# Side-chain changes in a minibinder against a DUF3226 domain-containing protein

The surface covered by the binder lay across helices, strands and adjoining loops of a DUF3226 domain-containing protein from Chroococcidiopsis. It was largely hydrophobic, with charged and polar residues at its margins. Every structure and outcome described here was computed rather than measured.

Target sequence, possibly a single domain of the protein: MPARPTQISKPKLLIGEGSEEILFFNALLSQLNITDVQVLEYGGKPGLGRFLKTLPQISGYREITSLGITRDADDSARSAFQSICSGLRNARLPVPNKLGEITTTTPQISILNISKNRTKS

Starting minibinder, 86 residues long: EEEEEEEEEDEEETEEERRRRKRFEKLLKELEEEAGNKKESERFYRMAAAASLLLYIMATSPEEKKLLKLFRKVAKKKLKRLEAQQ

This is the structural model for those sequences.
Amino acid sequence: MPARPTQISKPKLLIGEGSEEILFFNALLSQLNITDVQVLEYGGKPGLGRFLKTLPQISGYREITSLGITRDADDSARSAFQSICSGLRNARLPVPNKLGEITTTTPQISILNISKNRTKS
Amino acid sequence: EEEEEEEEEDEEETEEERRRRKRFEKLLKELEEEAGNKKESERFYRMAAAASLLLYIMATSPEEKKLLKLFRKVAKKKLKRLEAQQ
């Protein structure tokens, strides 16, 4: 069977951790008739760093204008944010200063967690 | 650390906006029923709120931003109700 190549064909990327997020994102985009966002999966927390390193090498990446990154923050929102920032840094990609803030670069990069806010411990 | 969130606007709603809000309520309810229980239901609405905010941030169309703001409002309202049942 031929391998299914990953190609970027839309100007905005929304990436999520696993299949639950991907299915929901695609359903939401379809219902809202948003057609300029491509959803990609990085396949769990251990895969995020590798995914971000390979992402700029995927055909079509250079033409994107926005990159949105989500992660499940089971442990803590701060730890999840730092992990994504570390992955971006290692991939030599721009790093936002905080959750929900966009970078001033092209592509604009933003991060949000899927978590209950501010569970203090 | 803390994301700035827009306050809910309680200003006059058009009939078109009301119909869209009702549609979003129905969509979220249908998708929530697939989740099955209250614990999964809270995670579902957290995911919906986060996704809609991120899409709002990335949106370039004022119409698209308006739709996403409304959808997020519906999702957050339900989430707050679920959290209050604690």

The binder's second helix ran across the target's Phe24, Phe25, Leu14 and Leu112, flanked by the first and third helices. Each variant was made from and compared with the current lead, initially the starting design, and its changes were carried forward only where stated.

1. Adding Ala48Leu + Leu55Val was predicted to make binding far weaker. Leu55, in the binder's second helix, had reached the target's Leu14, Leu28, Leu29 and Val37, whereas the shorter valine reached only Leu29. Leu48 met the target's Phe24 as alanine had. An underfilled hydrophobic pocket was a likely cause, although crowding at position 48 could have contributed.

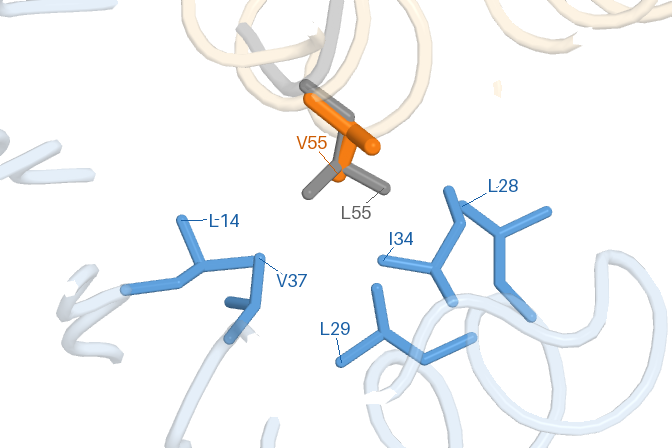
Leu55Val is shown with target Leu14, Leu28, Leu29 and Val37, the old side chain in gray, the new in orange and target residues in blue. Dashes in these pictures mark polar contacts in a single prediction; the description keeps to bonds found in a majority of the models.

2. When assessed, the Leu55Asn + Ile57Val variant was predicted to bind far less strongly than the current lead. It could not be placed reliably on the target, so its contacts were unknown. Ile57 had rested on the target's Gly100, but the likelier problem was a polar amide in the hydrophobic pocket that Leu55 had filled.

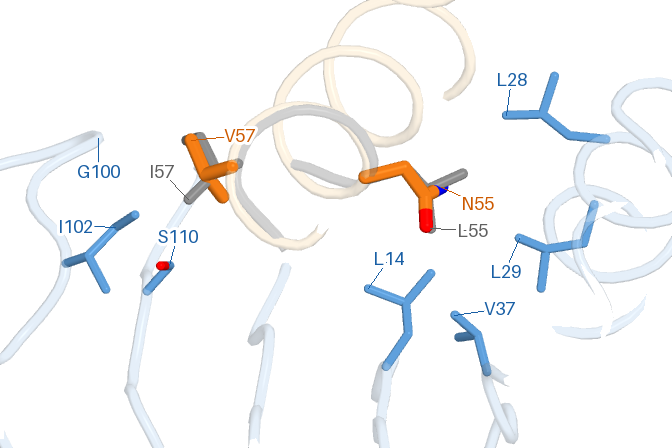
Leu55Asn + Ile57Val is shown with target Leu14, Leu28, Leu29, Val37 and Gly100.

3. With Met47Ala + Leu53Met + Phe71Tyr, the binder was expected to bind far worse. Met47 had spanned the target's Glu21, Phe24 and Ile114, of which alanine kept only Phe24. Met53 stayed on the target's Leu112, while the third-helix ring at position 71 moved from target Leu28 to Leu32. Lost packing at position 47 was a plausible cause, though not isolated.

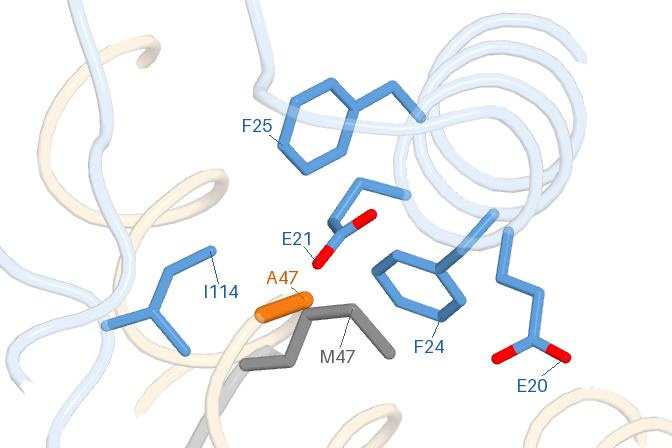
Met47Ala is shown with target Glu21, Phe24 and Ile114.

4. Per the model, Leu27Glu + Ala48Val + Leu53Arg probably impaired recognition of the target. Glu27, in the first helix, only grazed the target's Gln31, against which leucine had packed. Val48 and Arg53 kept their target partners, Phe24 and Leu112, but the binder's Leu31 left Phe24. Exchanging leucines for charged residues may have suited this largely nonpolar surface poorly.

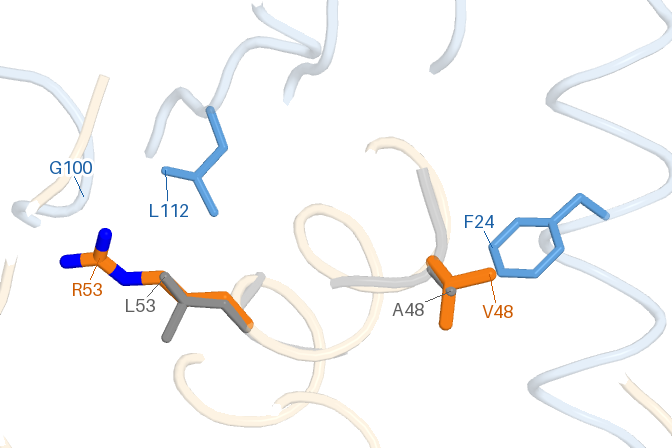
Leu53Arg + Ala48Val is shown with target Phe24, Gly100 and Leu112.

5. Glu2Arg + Leu54Tyr was expected to weaken the complex. Loop position 2 had no stable contact in either form. Tyr54 retained much of leucine's packing on the target strands and hydrogen-bonded to Ser66 and the Leu13 backbone there. However, the binder's Leu55 lost target Leu14 and its Ile57 lost target Gly100, suggesting that the rigid ring displaced its neighbors.

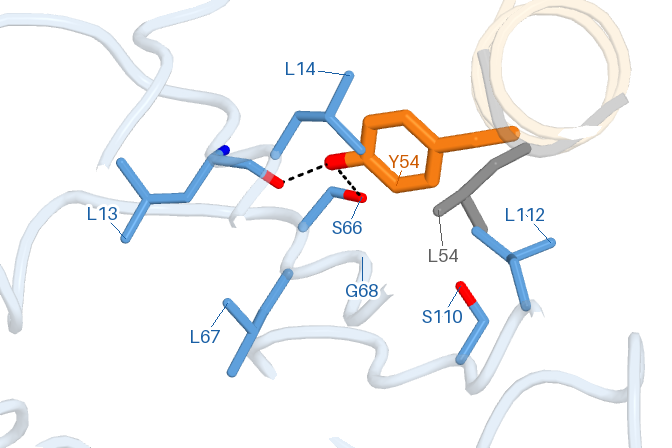
Leu54Tyr is shown with target Leu13, Leu14, Ser66, Gly68 and Leu112.

6. Introducing Phe44Met + Ala59Met + Glu64Tyr was predicted to make binding weaker. Met44 lost the aromatic contact with the target's Phe24. Met59 packed against target Lys12 and Ile34, and Tyr64 hydrogen-bonded to the target's Asn33 backbone, but the binder shifted and its Met58 lost a backbone hydrogen bond to Lys12. The new contacts apparently did not repay these losses.

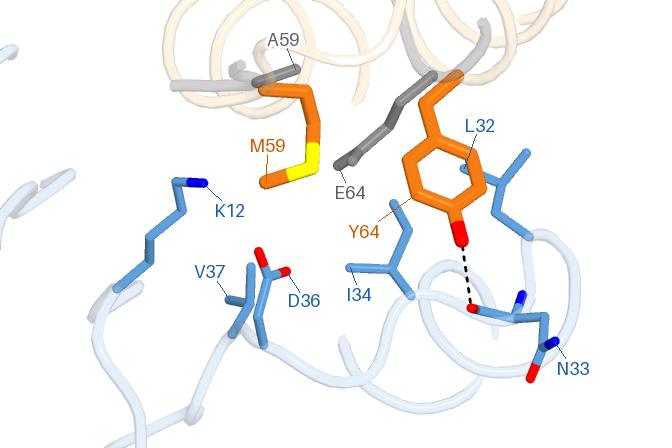
Glu64Tyr + Ala59Met is shown with target Lys12, Asn33, Ile34 and Asp36.

7. The Arg46Asn + Leu67His variant was computed to bind more strongly than the current lead, and replaced it. Arg46, in the second helix, had lain against the target's Ser115 and Lys116, whereas asparagine hydrogen-bonded to the Ser115 backbone. The binder's Leu31 and Ala50 also gained packing on target Ala27 and Leu112, respectively. Removing a positive charge beside a lysine may have helped. Position 67 made no stable contact, although an indirect effect remained possible.

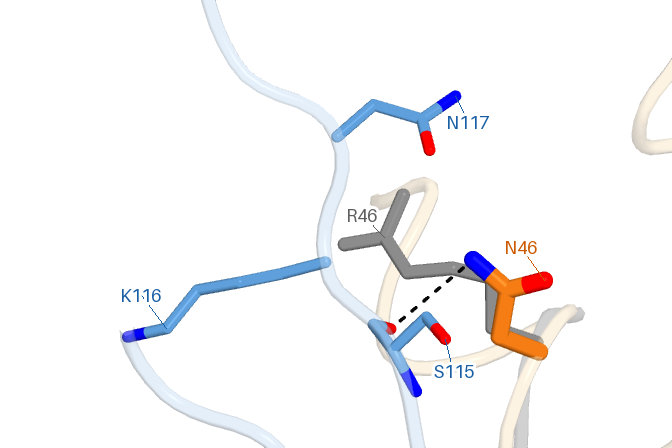
Arg46Asn is shown with target Ser115, Lys116 and Asn117.

8. With Asn46Arg + Glu83Gln, the binder was expected to bind worse. Restoring arginine removed the hydrogen bond to the target's Ser115, and glutamine lost the one that Glu83, in the third helix, had made with target Asn117. Both changes also made the binder more positive near a basic target loop, which may have been unfavorable.

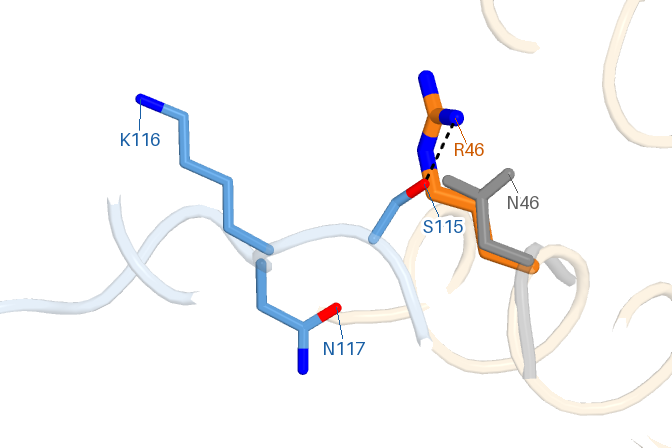
Asn46Arg is shown with target Ser115, Lys116 and Asn117.

9. Per the model, Glu1Gln + Ala35Phe probably enhanced recognition, and the variant became the current lead. Ala35, in the first helix, had made no lasting contact, but phenylalanine reached the target's Leu23, Phe24 and Ala27. Position 1 stayed clear of the target in this structure, so covering that hydrophobic helical face was the likelier source of the gain.

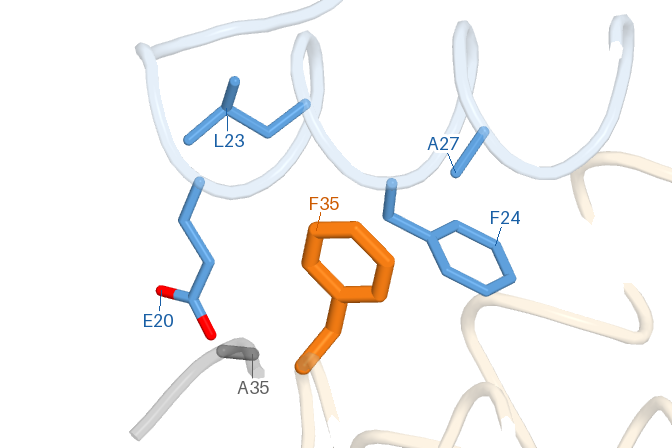
Ala35Phe is shown with target Leu23, Phe24 and Ala27.

10. Asn46Arg + Met47Leu was expected to weaken the complex. Asparagine had packed against the target's Ser115, whereas arginine only brushed it and Arg118. Leu47 kept target Phe24 and Ile114 and exchanged Glu21 for Phe25. Since leucine preserved hydrophobic packing, returning a positive charge to the basic loop seemed the more probable liability.

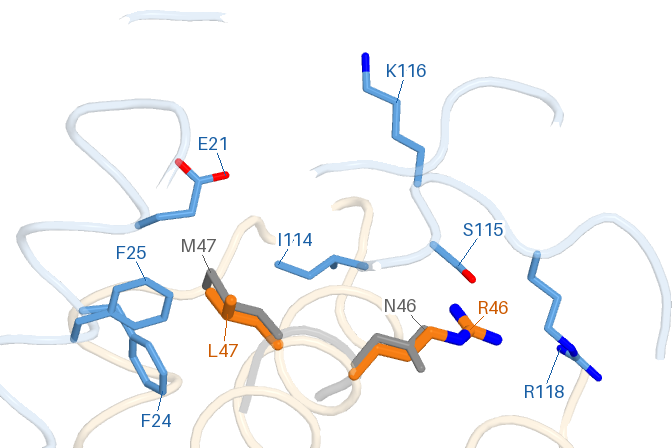
Met47Leu + Asn46Arg is shown with target Phe24, Phe25, Ile114, Ser115 and Arg118.

11. Adding Phe35Tyr + Ala50Lys + Leu53Ala was predicted to make binding weaker. Tyr35 held the target's Leu23 and Ala27 but lost Phe24. Positions 50 and 53 had both packed against target Leu112 and now scarcely reached it. Thinner hydrophobic cover on both patches probably outweighed a new hydrogen bond from the binder's Thr60 to target Lys12.

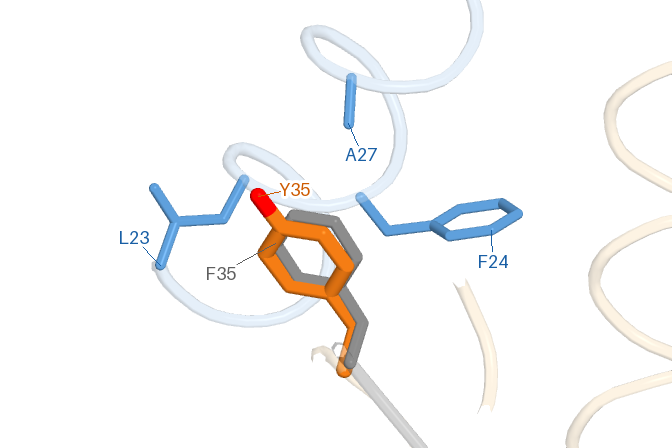
Phe35Tyr is shown with target Leu23, Phe24 and Ala27.

12. On assessment, the Arg23Tyr + Glu40Ser + Ala50Val variant was predicted to bind about as strongly as the current lead. Positions 23 and 40 were marginal to the interface before and after. Val50 extended alanine's contact with target Leu112 to Asn113 and Ile114, but losses elsewhere, including the binder's Leu31 on target Phe24, may have offset this.

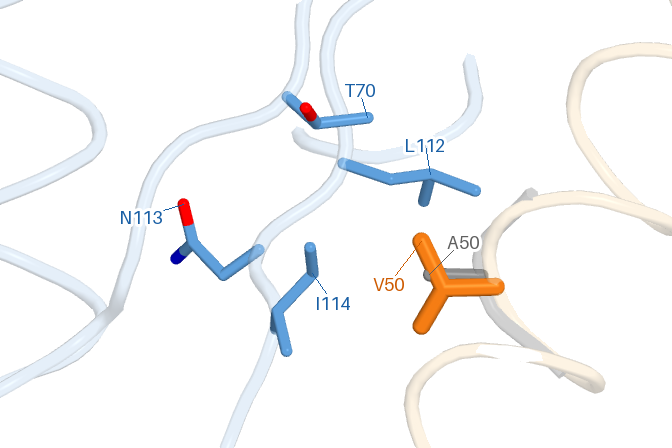
Ala50Val is shown with target Leu112, Asn113 and Ile114.

13. With Glu42Gln + Met47Leu + Ala50Val, the binder was expected to bind about equally well. Gln42 lost glutamate's hydrogen bond to the target's Arg118 backbone, while Leu47 again gained target Phe25 and Val50 gained target Asn113 and Ile114. Leucine thus appeared tolerable at position 47, supporting arginine as the liability in variant 10.

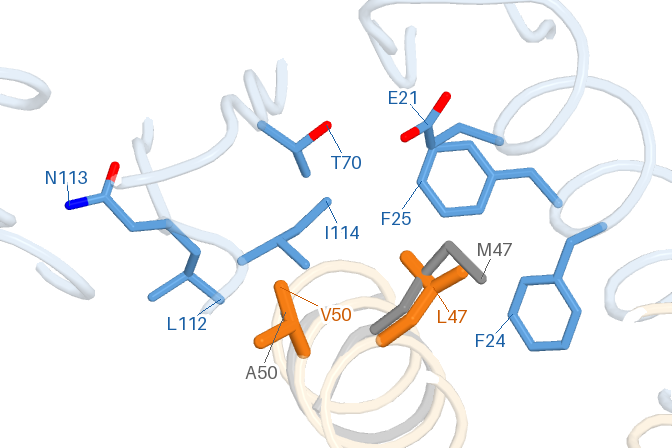
Met47Leu + Ala50Val is shown with target Phe24, Phe25, Leu112, Asn113 and Ile114.

14. Per the model, Phe44Tyr + Ile57Met + Glu64Arg probably impaired recognition. Tyr44 added a hydrogen bond to target Glu20, and Met57 added packing on target Ile102. Arg64, in the third helix, turned a like-charge pairing with target Asp36 into a salt bridge but approached target Lys12, while the binder's Glu40 neared Glu20. These repulsions may have mattered, but the contacts did not clearly explain the result.

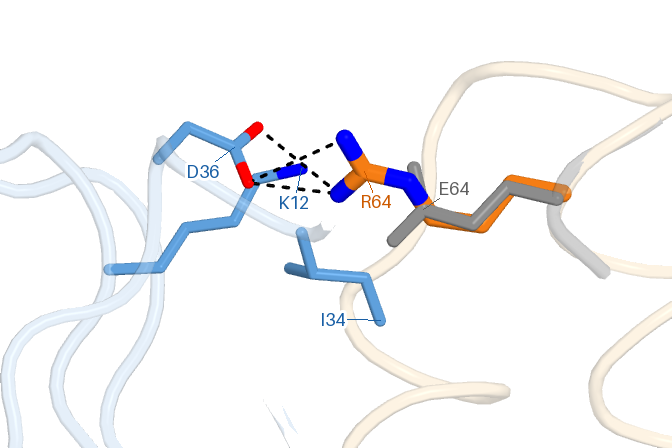
Glu64Arg is shown with target Lys12, Ile34 and Asp36.

15. Asn46Gly + Leu53Asn was expected to leave the strength of the complex about unchanged. Glycine gave up most contact with the target's Ser115, and Asn53 lay against target Leu112 as leucine had. This suggested that the absence of arginine at position 46 mattered more than asparagine itself, and that position 53 could accept a neutral polar residue.

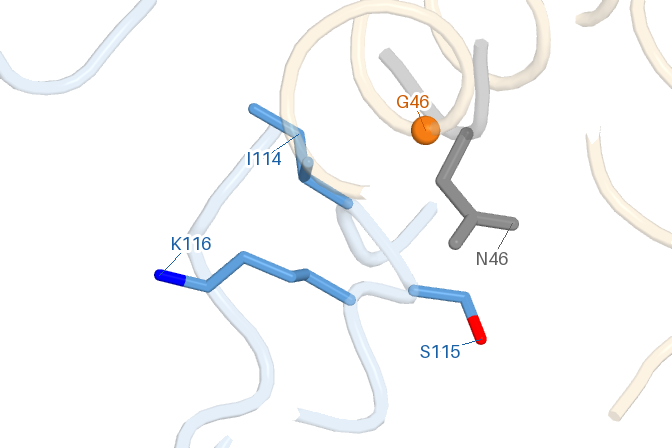
Asn46Gly is shown with target Ile114, Ser115 and Lys116.

16. Introducing Leu31Lys + Met58Tyr + Leu68Met was predicted to make binding far weaker. Lys31 lost leucine's contact with target Phe24, and its first-helix neighbors Leu27 and Phe35 lost target Gln31 and Leu23, respectively. Tyr58 kept the backbone hydrogen bond to target Lys12, and Met68 stayed on target Ile34. A charge disrupting the first helix's hydrophobic face was a reasonable explanation, though tyrosine's bulk could not be excluded.

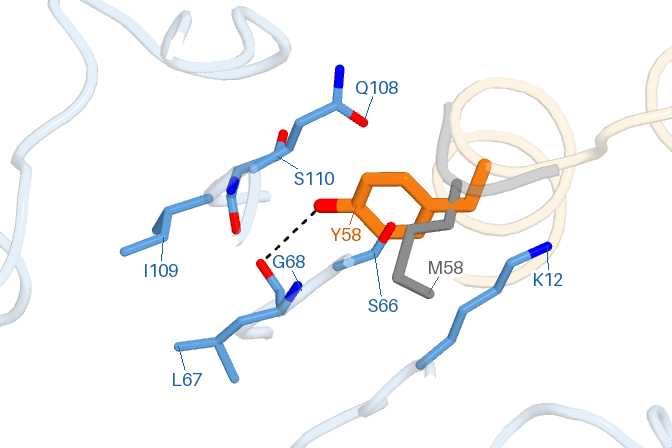
Met58Tyr is shown with target Lys12, Ser66, Leu67 and Gly68.

17. The Glu40Ile + Arg43Tyr + Met58Ala variant was computed to bind far less strongly than the current lead. Arg43 had formed salt bridges with the target's Glu20, Glu21 and Asp72. Tyrosine hydrogen-bonded to Glu21 but could not balance that acidic cluster. Ala58 kept its backbone bond yet lost methionine's packing on target Leu13, Ser66 and Leu67. Either loss could have been costly, while position 40 remained peripheral.

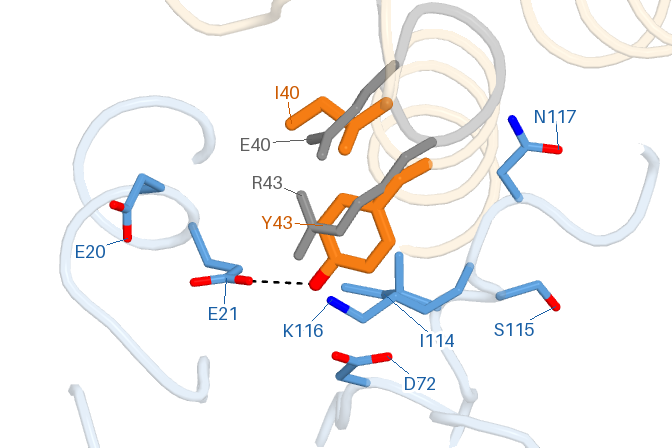
Arg43Tyr + Glu40Ile is shown with target Glu20, Glu21, Asp72 and Asn117.

18. With Leu27Ile + Glu30Arg + Leu54Met, the binder was expected to bind better, and the variant became the current lead. Ile27 stayed against the target's Gln31, to which Arg30 added a hydrogen bond that glutamate had lacked. Met54 kept target Gly68 and Leu112 and exchanged Leu14 and Ser110 for Ile69, Thr70 and Ile111. Flexible methionine may have followed the strands better than leucine or tyrosine, although its effect was not separated from the other changes.

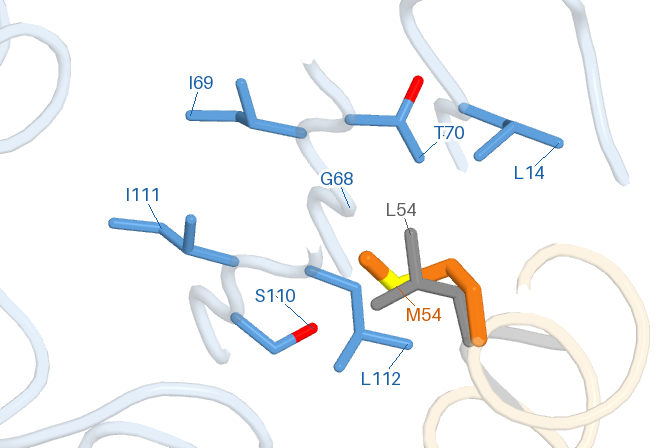
Leu54Met is shown with target Gly68, Ile69, Thr70, Ile111 and Leu112.

Variant 18 was the best design overall and was predicted to bind far better than the start, with a confidently modelled interface. It carried Glu1Gln + Leu27Ile + Glu30Arg + Ala35Phe + Arg46Asn + Leu54Met + Leu67His.

Final sequence: QEEEEEEEEDEEETEEERRRRKRFEKILKRLEEEFGNKKESERFYNMAAAASLMLYIMATSPEEKKHLKLFRKVAKKKLKRLEAQQ

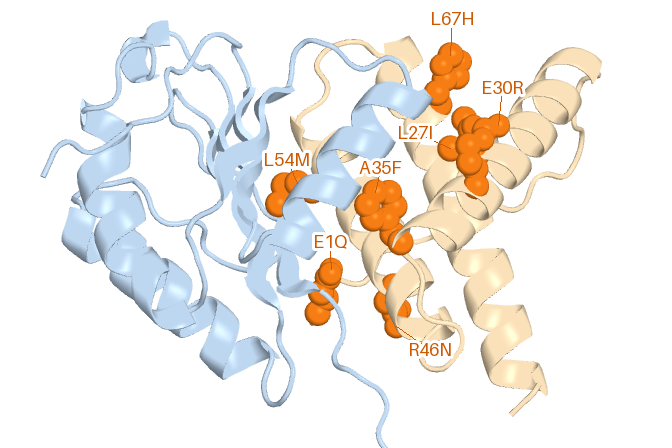
The final complex is shown with the target in pale blue, the binder in pale orange and side chains that differ from the start as orange spheres.

The predictions favored a hydrophobic face on the binder's second helix: phenylalanine at 44, methionine or leucine at 47, alanine at 48, alanine or valine at 50, methionine at 54 and 58 over the target strands, and leucine at 55 in the pocket by target Leu29. On the first helix they favored Leu31 and Phe35 around the target's Phe24 and Ala27. At the margins they favored the binder's Arg43 facing the acidic cluster, Arg30 beside target Gln31, and a small neutral residue at 46.

Because changes were made in groups, these preferences remained inferences. On that basis, the predictions argued against shortening binder positions 47 or 58 to alanine, a smaller or polar residue at 55, tyrosine at 54, lysine at 31 or 50, arginine at 46, and new hydrogen bonds gained at the expense of existing hydrophobic packing.